The target is a DUF3304 domain-containing protein from the Telluria group.

Target sequence: MSRIFKLLTMALLLAGCGSDNVGVELCGLNYTNKHIADFSVNGYSGASIYANGGGGSFVCCVLVPHRWNKDLTVTVTWSYDEKNPGPPKERVVRVPEYSEGDIGFFAVHFYPDDTVKVLVTTKTNQYPGYPYPRPGNAG

Starting sequence of the 64-residue minibinder: NDLEEYGDKDPNYLYLRSKEPISPSEAIRKFRGTRRYVRKKKGFYLVSIEKKDGKAHFVFMKQQ

Predicted structure:
Amino acid sequence: MSRIFKLLTMALLLAGCGSDNVGVELCGLNYTNKHIADFSVNGYSGASIYANGGGGSFVCCVLVPHRWNKDLTVTVTWSYDEKNPGPPKERVVRVPEYSEGDIGFFAVHFYPDDTVKVLVTTKTNQYPGYPYPRPGNAG
Amino acid sequence: NDLEEYGDKDPNYLYLRSKEPISPSEAIRKFRGTRRYVRKKKGFYLVSIEKKDGKAHFVFMKQQ
């Protein structure tokens, strides 16, 4: 028992050193005039998003590192609700730096030019100085 | 009534927190109800949702 416990303890410590992820709720903000039928981040599905909508439907969960690193990216996929949507769109997106205190939820922002921006944050897009405000709502 | 005001009073901010532990999804549902209530009474808008000590914390700012 003591030897098996020590081996398990060492294995847990090694695994902890190599992987330290936390699950956060996923939401989308749709800055386009098209309904988003589905989207995912690293294969984890988010809720559909009405045109010009979002911020209100959270889905558990996407994994993010407890500590941010400069190489952190995610793969975002999405499809618009249209007659002939074609294959799902896909972007590999850098995750901006976050501190532990910023870890609240994962927000994905979809733009009309198919630009996608992501954020690990506790803030709504109504927060003053939010990095990705709704376009055309500068005021 | 699942939310309580907390912290020091500040005329430009409203701080609400859940009385019970809640999930992020439950926090958003309560935010929708709280947003309507706060907007009707005081003209505040939600700027932050944070889970702290198992409870949802909501920060609202007064609309200028």

The site on the target comprises strand residues V22–V24, G104 and F105, together with loop residues E25, G56–C61, I103, T122–T124, Q126 and Y127. In the starting design, the binder's first helix lies against target E25, G56 and F58, while its third strand pairs backbone to backbone with target T122 and T124.

All structures and effects reported here are computational predictions, not measurements. Each variant is compared with the parent, meaning the best design so far, and its replacements are carried forward only where stated.

## Variant 1: I28K+I49V

Binder I28, in the helix, rests against target F58, and I49, in the third strand, shares a backbone hydrogen bond with target T122. Replacing both is predicted to be deleterious. The model no longer places the binder reliably. A charge beside the aromatic ring is a plausible cause, although the two replacements are not separated.

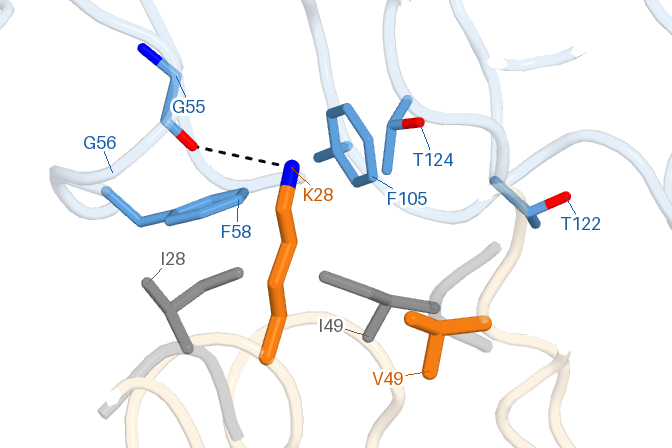
I28K+I49V, with old side chains in gray, new ones in orange, and target residues including F58, F105 and T122 in blue. Only one of the repeated predictions is pictured each time, with dashes for its possible hydrogen bonds; some don't hold up in repeat predictions, and the text doesn't count them.

## Variant 2: I28L

Leucine alone replaces the isoleucine that contacts target F58. The predicted effect is neutral. L28 still meets the ring, but the binder shifts, losing the contact of P24 with target E25 and the hydrogen bond from S48 to target T122. Either aliphatic shape appears to suit this spot.

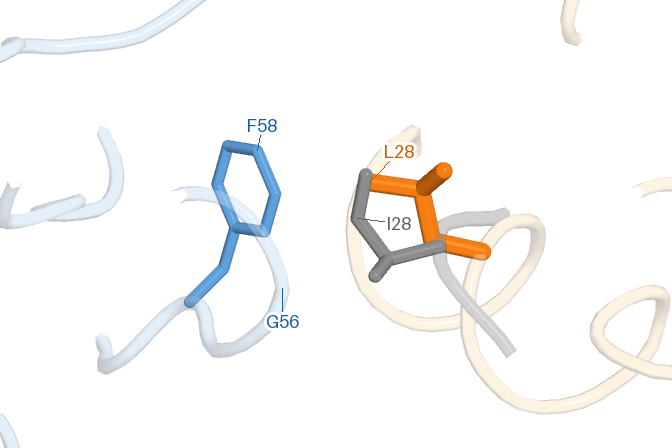
I28L beside target G56 and F58.

## Variant 3: L46Q

Binder L46, in the third strand, lies against target T124 and hydrogen-bonds to it through its own backbone. Glutamine here is predicted to be deleterious, and no dependable binding arrangement emerges. Since glutamine has the same backbone groups, the loss of nonpolar packing is the likelier cause.

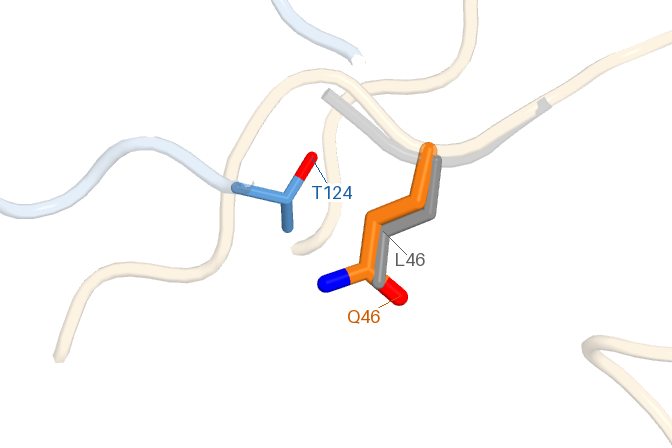
L46Q near target T124, with the variant superimposed on the parent's pose.

## Variant 4: Y45S+I49N

On the same strand, binder Y45 contacts target Q126, and I49 pairs with the backbone of target T122. This combination is predicted to be deleterious, leaving the binder's position uncertain. Asparagine favors strands less than isoleucine does and may loosen the pairing, but serine could also contribute.

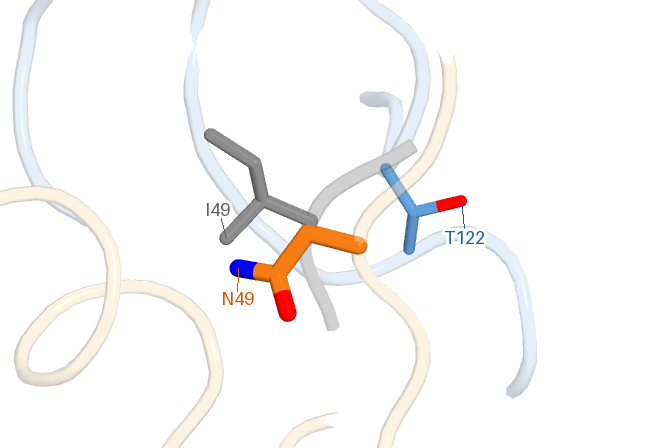
I49N next to target T122.

## Variant 5: Y45F+I49T

Phenylalanine replaces the tyrosine lying against target Q126, and threonine replaces the isoleucine paired with target T122. The prediction is a deleterious effect, with no well-defined complex. These replacements preserve the ring and the branching, respectively, so shape alone seems insufficient. Position 49 may need a large nonpolar side chain, though it is not tested alone.

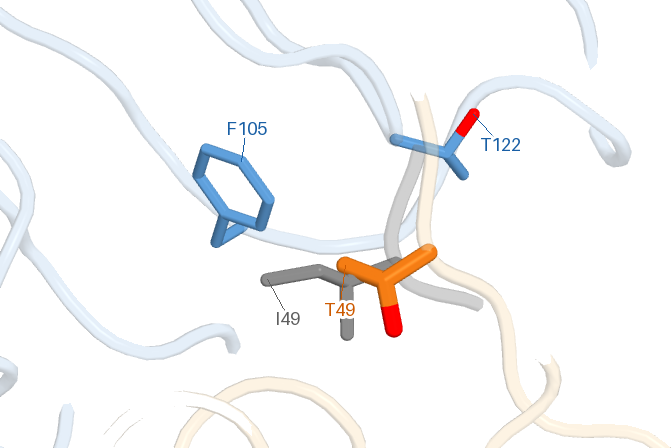
I49T with target F105 and T122.

## Variant 6: Y45Q

Only binder Y45, which leans on target Q126, is changed. The replacement is predicted to be strongly beneficial, and this variant becomes the parent.

Q45 keeps the contact and adds a hydrogen bond to target Q126. The binder also shifts, bringing S25 against target G104 and I28 against target E25 and G104. It gives up the contacts of P24 with target E25 and M61 with target P128, along with the hydrogen bond from S48 to target T122. The gain may owe as much to removing a bulky ring, and letting the binder resettle, as to the new hydrogen bond.

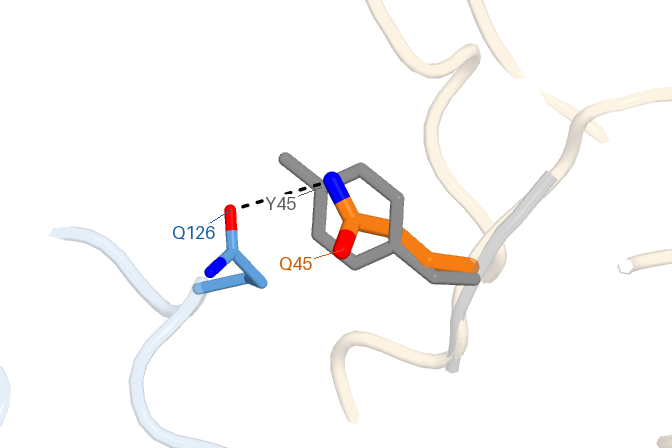
Y45Q at target Q126, with the previous binder superimposed on the new pose.

## Variant 7: L46D+I49L

Binder L46 and I49 hold the third strand against target T124 and T122, respectively. A strongly deleterious effect is predicted for this pair, and the binder cannot be positioned with confidence. Aspartate puts a charge where glutamine is already unfavorable, which could explain the result without clearing I49L.

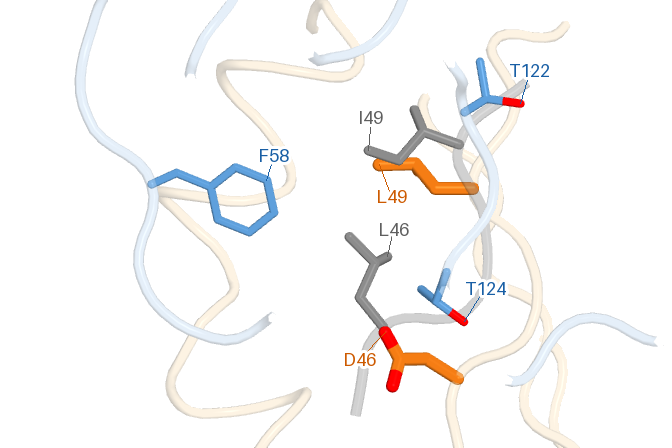
L46D+I49L among target F58, T122 and T124.

## Variant 8: E50I

In the parent, binder E50 reaches from the third strand to form a salt bridge with target K123. Isoleucine is predicted to be strongly deleterious. I50 only grazes target T122, and the hydrogen bond from binder Q45 to target Q126 also disappears. The replacement probably sacrifices charge complementarity without supplying useful packing in return.

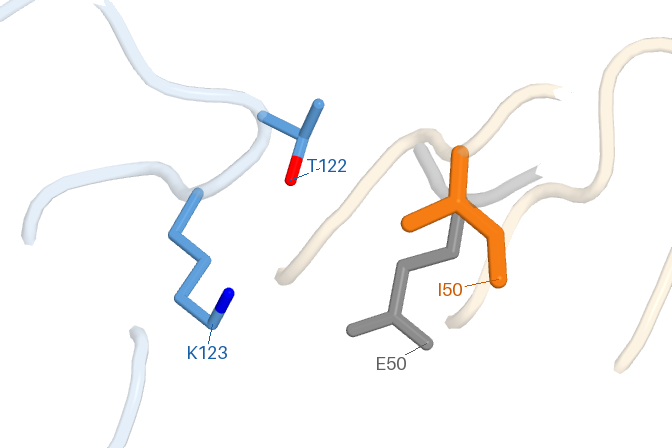
E50I near target T122 and K123.

## Variant 9: L46A+E50D

Both replacements shorten a binder side chain: L46, which sits against target T124, and E50, which pairs with the charge of target K123. Together they are predicted to be strongly deleterious. No reliable complex is obtained. Alanine removes most of the nonpolar surface, and aspartate keeps the charge with less reach, so either could be responsible.

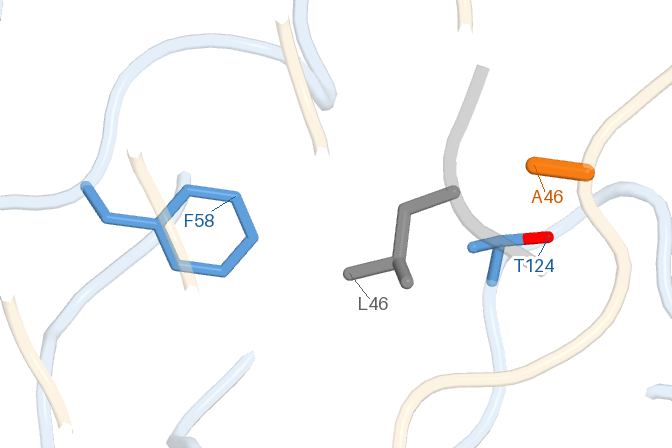
L46A with target F58 and T124.

## Variant 10: R35F+Q45D

Binder R35, in the helix, lies against target F58, while Q45 contacts and hydrogen-bonds to target Q126. The pair is predicted to be beneficial, and both replacements pass into the new parent.

F35 stays against target F58, whereas D45 makes only marginal contact with target Q126. Binder R32 gains packing with target E25 and a hydrogen bond to the backbone of target F58, a residue that binder L46 now also reaches. The salt bridge from E50 to target K123 is lost. A more hydrophobic setting for the target's ring may explain the gain, but neither replacement is isolated. The hydrogen bond at position 45 is evidently dispensable here.

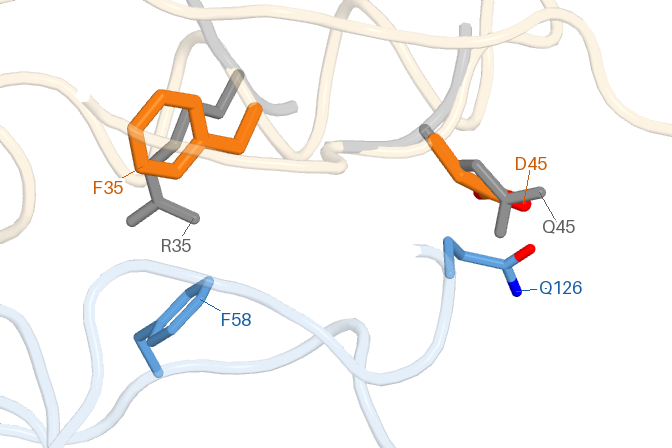
R35F+Q45D with target F58 and Q126.

## Variant 11: R32Q+S48A

Helix residue R32 touches target E25 and F58, forming a salt bridge with the former and a hydrogen bond to the backbone of the latter. Binder S48 contacts target K123 and Y127. Changing both is predicted to be neutral.

Q32 hydrogen-bonds to target E25 and stays against F58, and A48 retains target Y127. Binder I49 gains packing with target T122, while L46 parts from target F58. An uncharged hydrogen-bond donor seems able to stand in for the salt bridge.

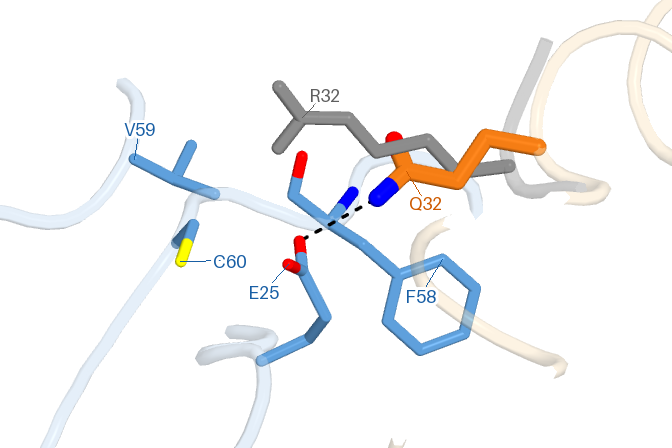
R32Q alongside target E25, F58, V59 and C60.

## Variant 12: S25H+F35I

Along the helix, binder S25 touches target G104 and F35 touches target F58. The predicted effect is beneficial, making this variant the parent.

H25 spreads across target V22, V24, I103 and G104, and I35 maintains the contact with target F58. Binder R39 gains a hydrogen bond to target S57, and E50 regains its salt bridge with target K123. Hydrogen bonds from R32 to target F58 and from I49 to target T122 are lost, although the backbone pairing of I49 persists. Fuller coverage of a largely nonpolar patch by histidine is a reasonable explanation, but I35 may share the credit.

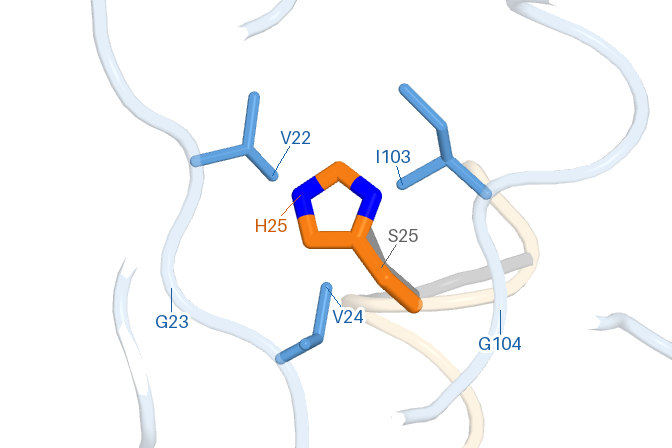
S25H facing target V22, G23, V24, I103 and G104.

## Variant 13: R32K

Binder R32 now lies against target E25 and forms a salt bridge with it. Lysine is predicted to be neutral. K32 preserves both interactions and also touches target F58. Binder R29 gains its own salt bridge to target E25, while R39 loses its hydrogen bond to target S57. Either basic side chain appears to satisfy this acidic part of the site.

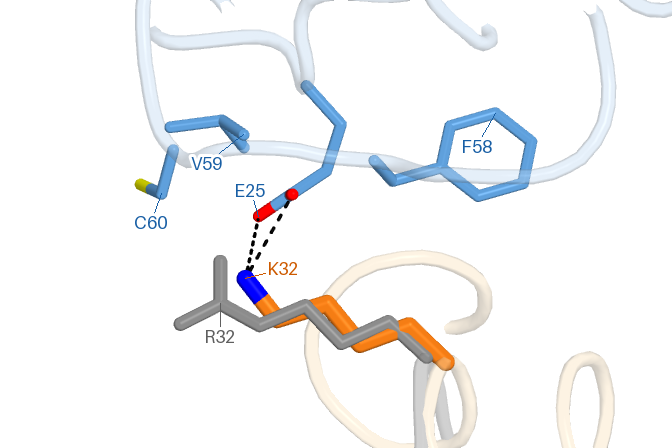
R32K with target E25 and F58–C60.

## Variant 14: K40E+M61K

Binder K40, in the helix, has no persistent target contact, and M61, in the fourth strand, touches target Q126. These replacements are predicted to be neutral. Neither new side chain engages the target steadily, and the hydrogen bond from binder R39 to target S57 is lost. That bond and the methionine contact therefore seem to contribute little.

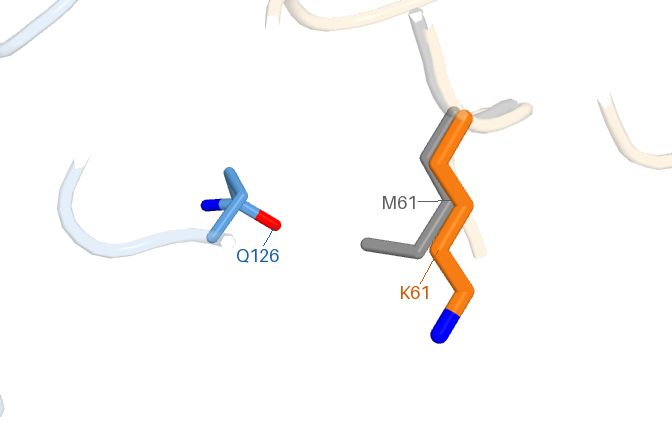
M61K near target Q126.

## Variant 15: V38L+S48Y

Binder V38 sits in the helix without lasting contact with the target, whereas S48 meets target K123 and Y127. The prediction for the pair is neutral. L38 remains uninvolved, and Y48 has the same partners as serine. The I49 backbone gains a hydrogen bond to target T122, but P24 loses contact with that residue and E50 loses its salt bridge to target K123. Position 48 apparently has room for a ring without profiting from it.

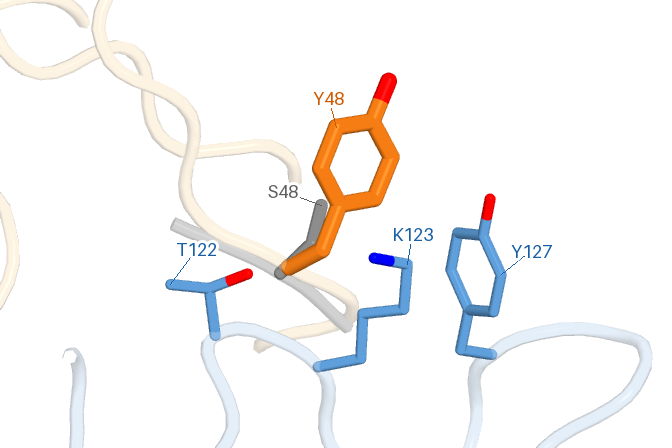
S48Y beside target T122, K123 and Y127.

## Variant 16: H25S+E50Y

Binder H25 covers target V22, V24, I103 and G104, and E50 forms the salt bridge with target K123. Replacing them is predicted to be deleterious. S25 reaches only target I103 and G104, Y50 finds no stable partner, and binder P24 loses target T122. Reduced coverage of the valines and removal of the acidic group may both matter.

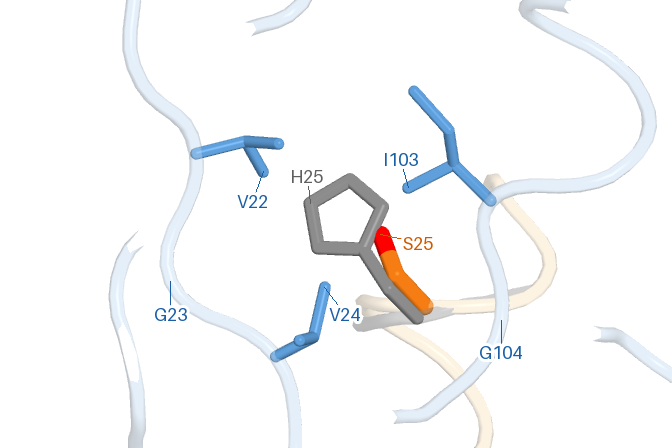
H25S opposite target V22–V24, I103 and G104.

## Variant 17: H25Q+M61R

Glutamine replaces the histidine lying over target V22, V24, I103 and G104, and arginine replaces the methionine beside target Q126. A neutral effect is predicted. Q25 keeps all of that patch except V24, and R61 hydrogen-bonds to target Q126. Reach may thus matter more than a ring at position 25, unless arginine is masking a loss.

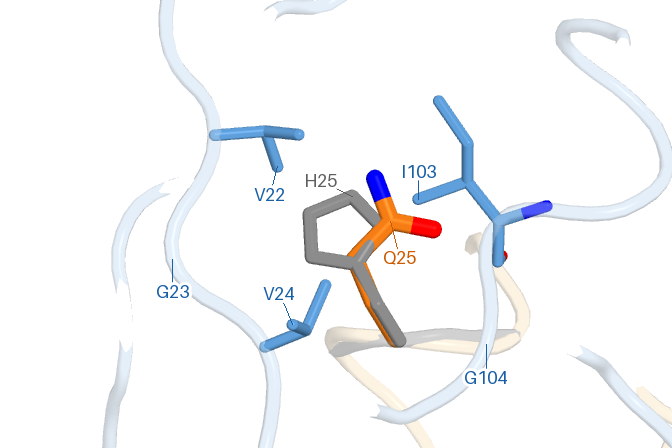
H25Q with target V22–V24, I103 and G104.

## Variant 18: V47N+I49H

Binder V47 pairs with the backbone of target T124 and contacts target Q126 and Y127. Binder I49 pairs with target T122 and rests against target F105. The combination is predicted to be strongly deleterious, and the model finds no convincing placement for the binder. Exchanging these branched, nonpolar residues for polar ones probably disturbs both their packing and the strand geometry that the backbone hydrogen bonds require.

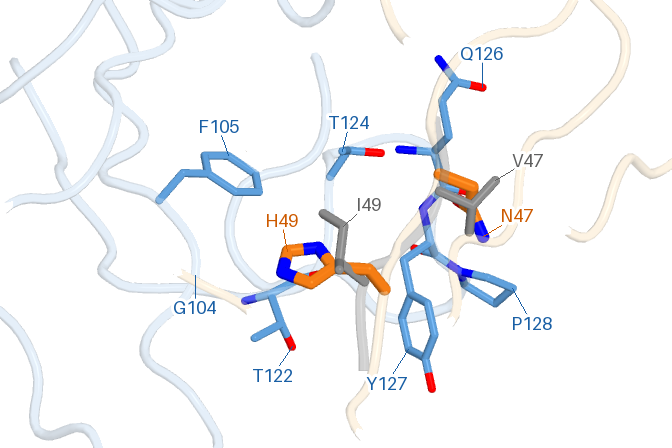
V47N+I49H superimposed on the parent's pose, near target F105, T122, T124, Q126 and Y127.

## The resulting design

Variant 12 is the best design overall. It differs from the start by S25H+R35I+Y45D, a combination predicted to be strongly beneficial, and its interface is modelled with confidence.

Final sequence: NDLEEYGDKDPNYLYLRSKEPISPHEAIRKFRGTIRYVRKKKGFDLVSIEKKDGKAHFVFMKQQ

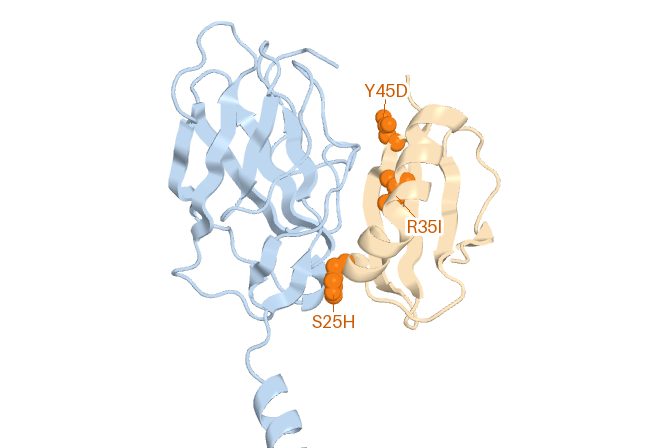
The whole final complex, with the target in pale blue, the binder in pale orange, and side chains that differ from the start as orange spheres.

The predictions favor a binder strand that pairs with the backbone of target T122 and T124 and carries nonpolar side chains: L46 against target F58 and T124, V47 against target Q126 and Y127, and I49 against target F105. Glutamate is preferred at binder position 50, near target K123, although the salt bridge is absent from some equally favorable models. At position 45, glutamine is favored over tyrosine, and aspartate is compatible with a further gain.

On the helix, the predictions favor a side chain at position 25, such as histidine or glutamine, long enough to reach target V22 as well as I103 and G104. Nonpolar residues at binder positions 28 and 35 suit target F58, and a basic residue or glutamine at position 32 suits target E25. Binder positions 38, 40, 48 and 61 tolerate the replacements tried.

The clearest changes to avoid are a polar residue at position 46 and a nonpolar one at position 50, each predicted to be deleterious alone. Lysine at 28, asparagine at 47 and every tested departure from isoleucine at 49 also occur only in deleterious variants, though always alongside another replacement.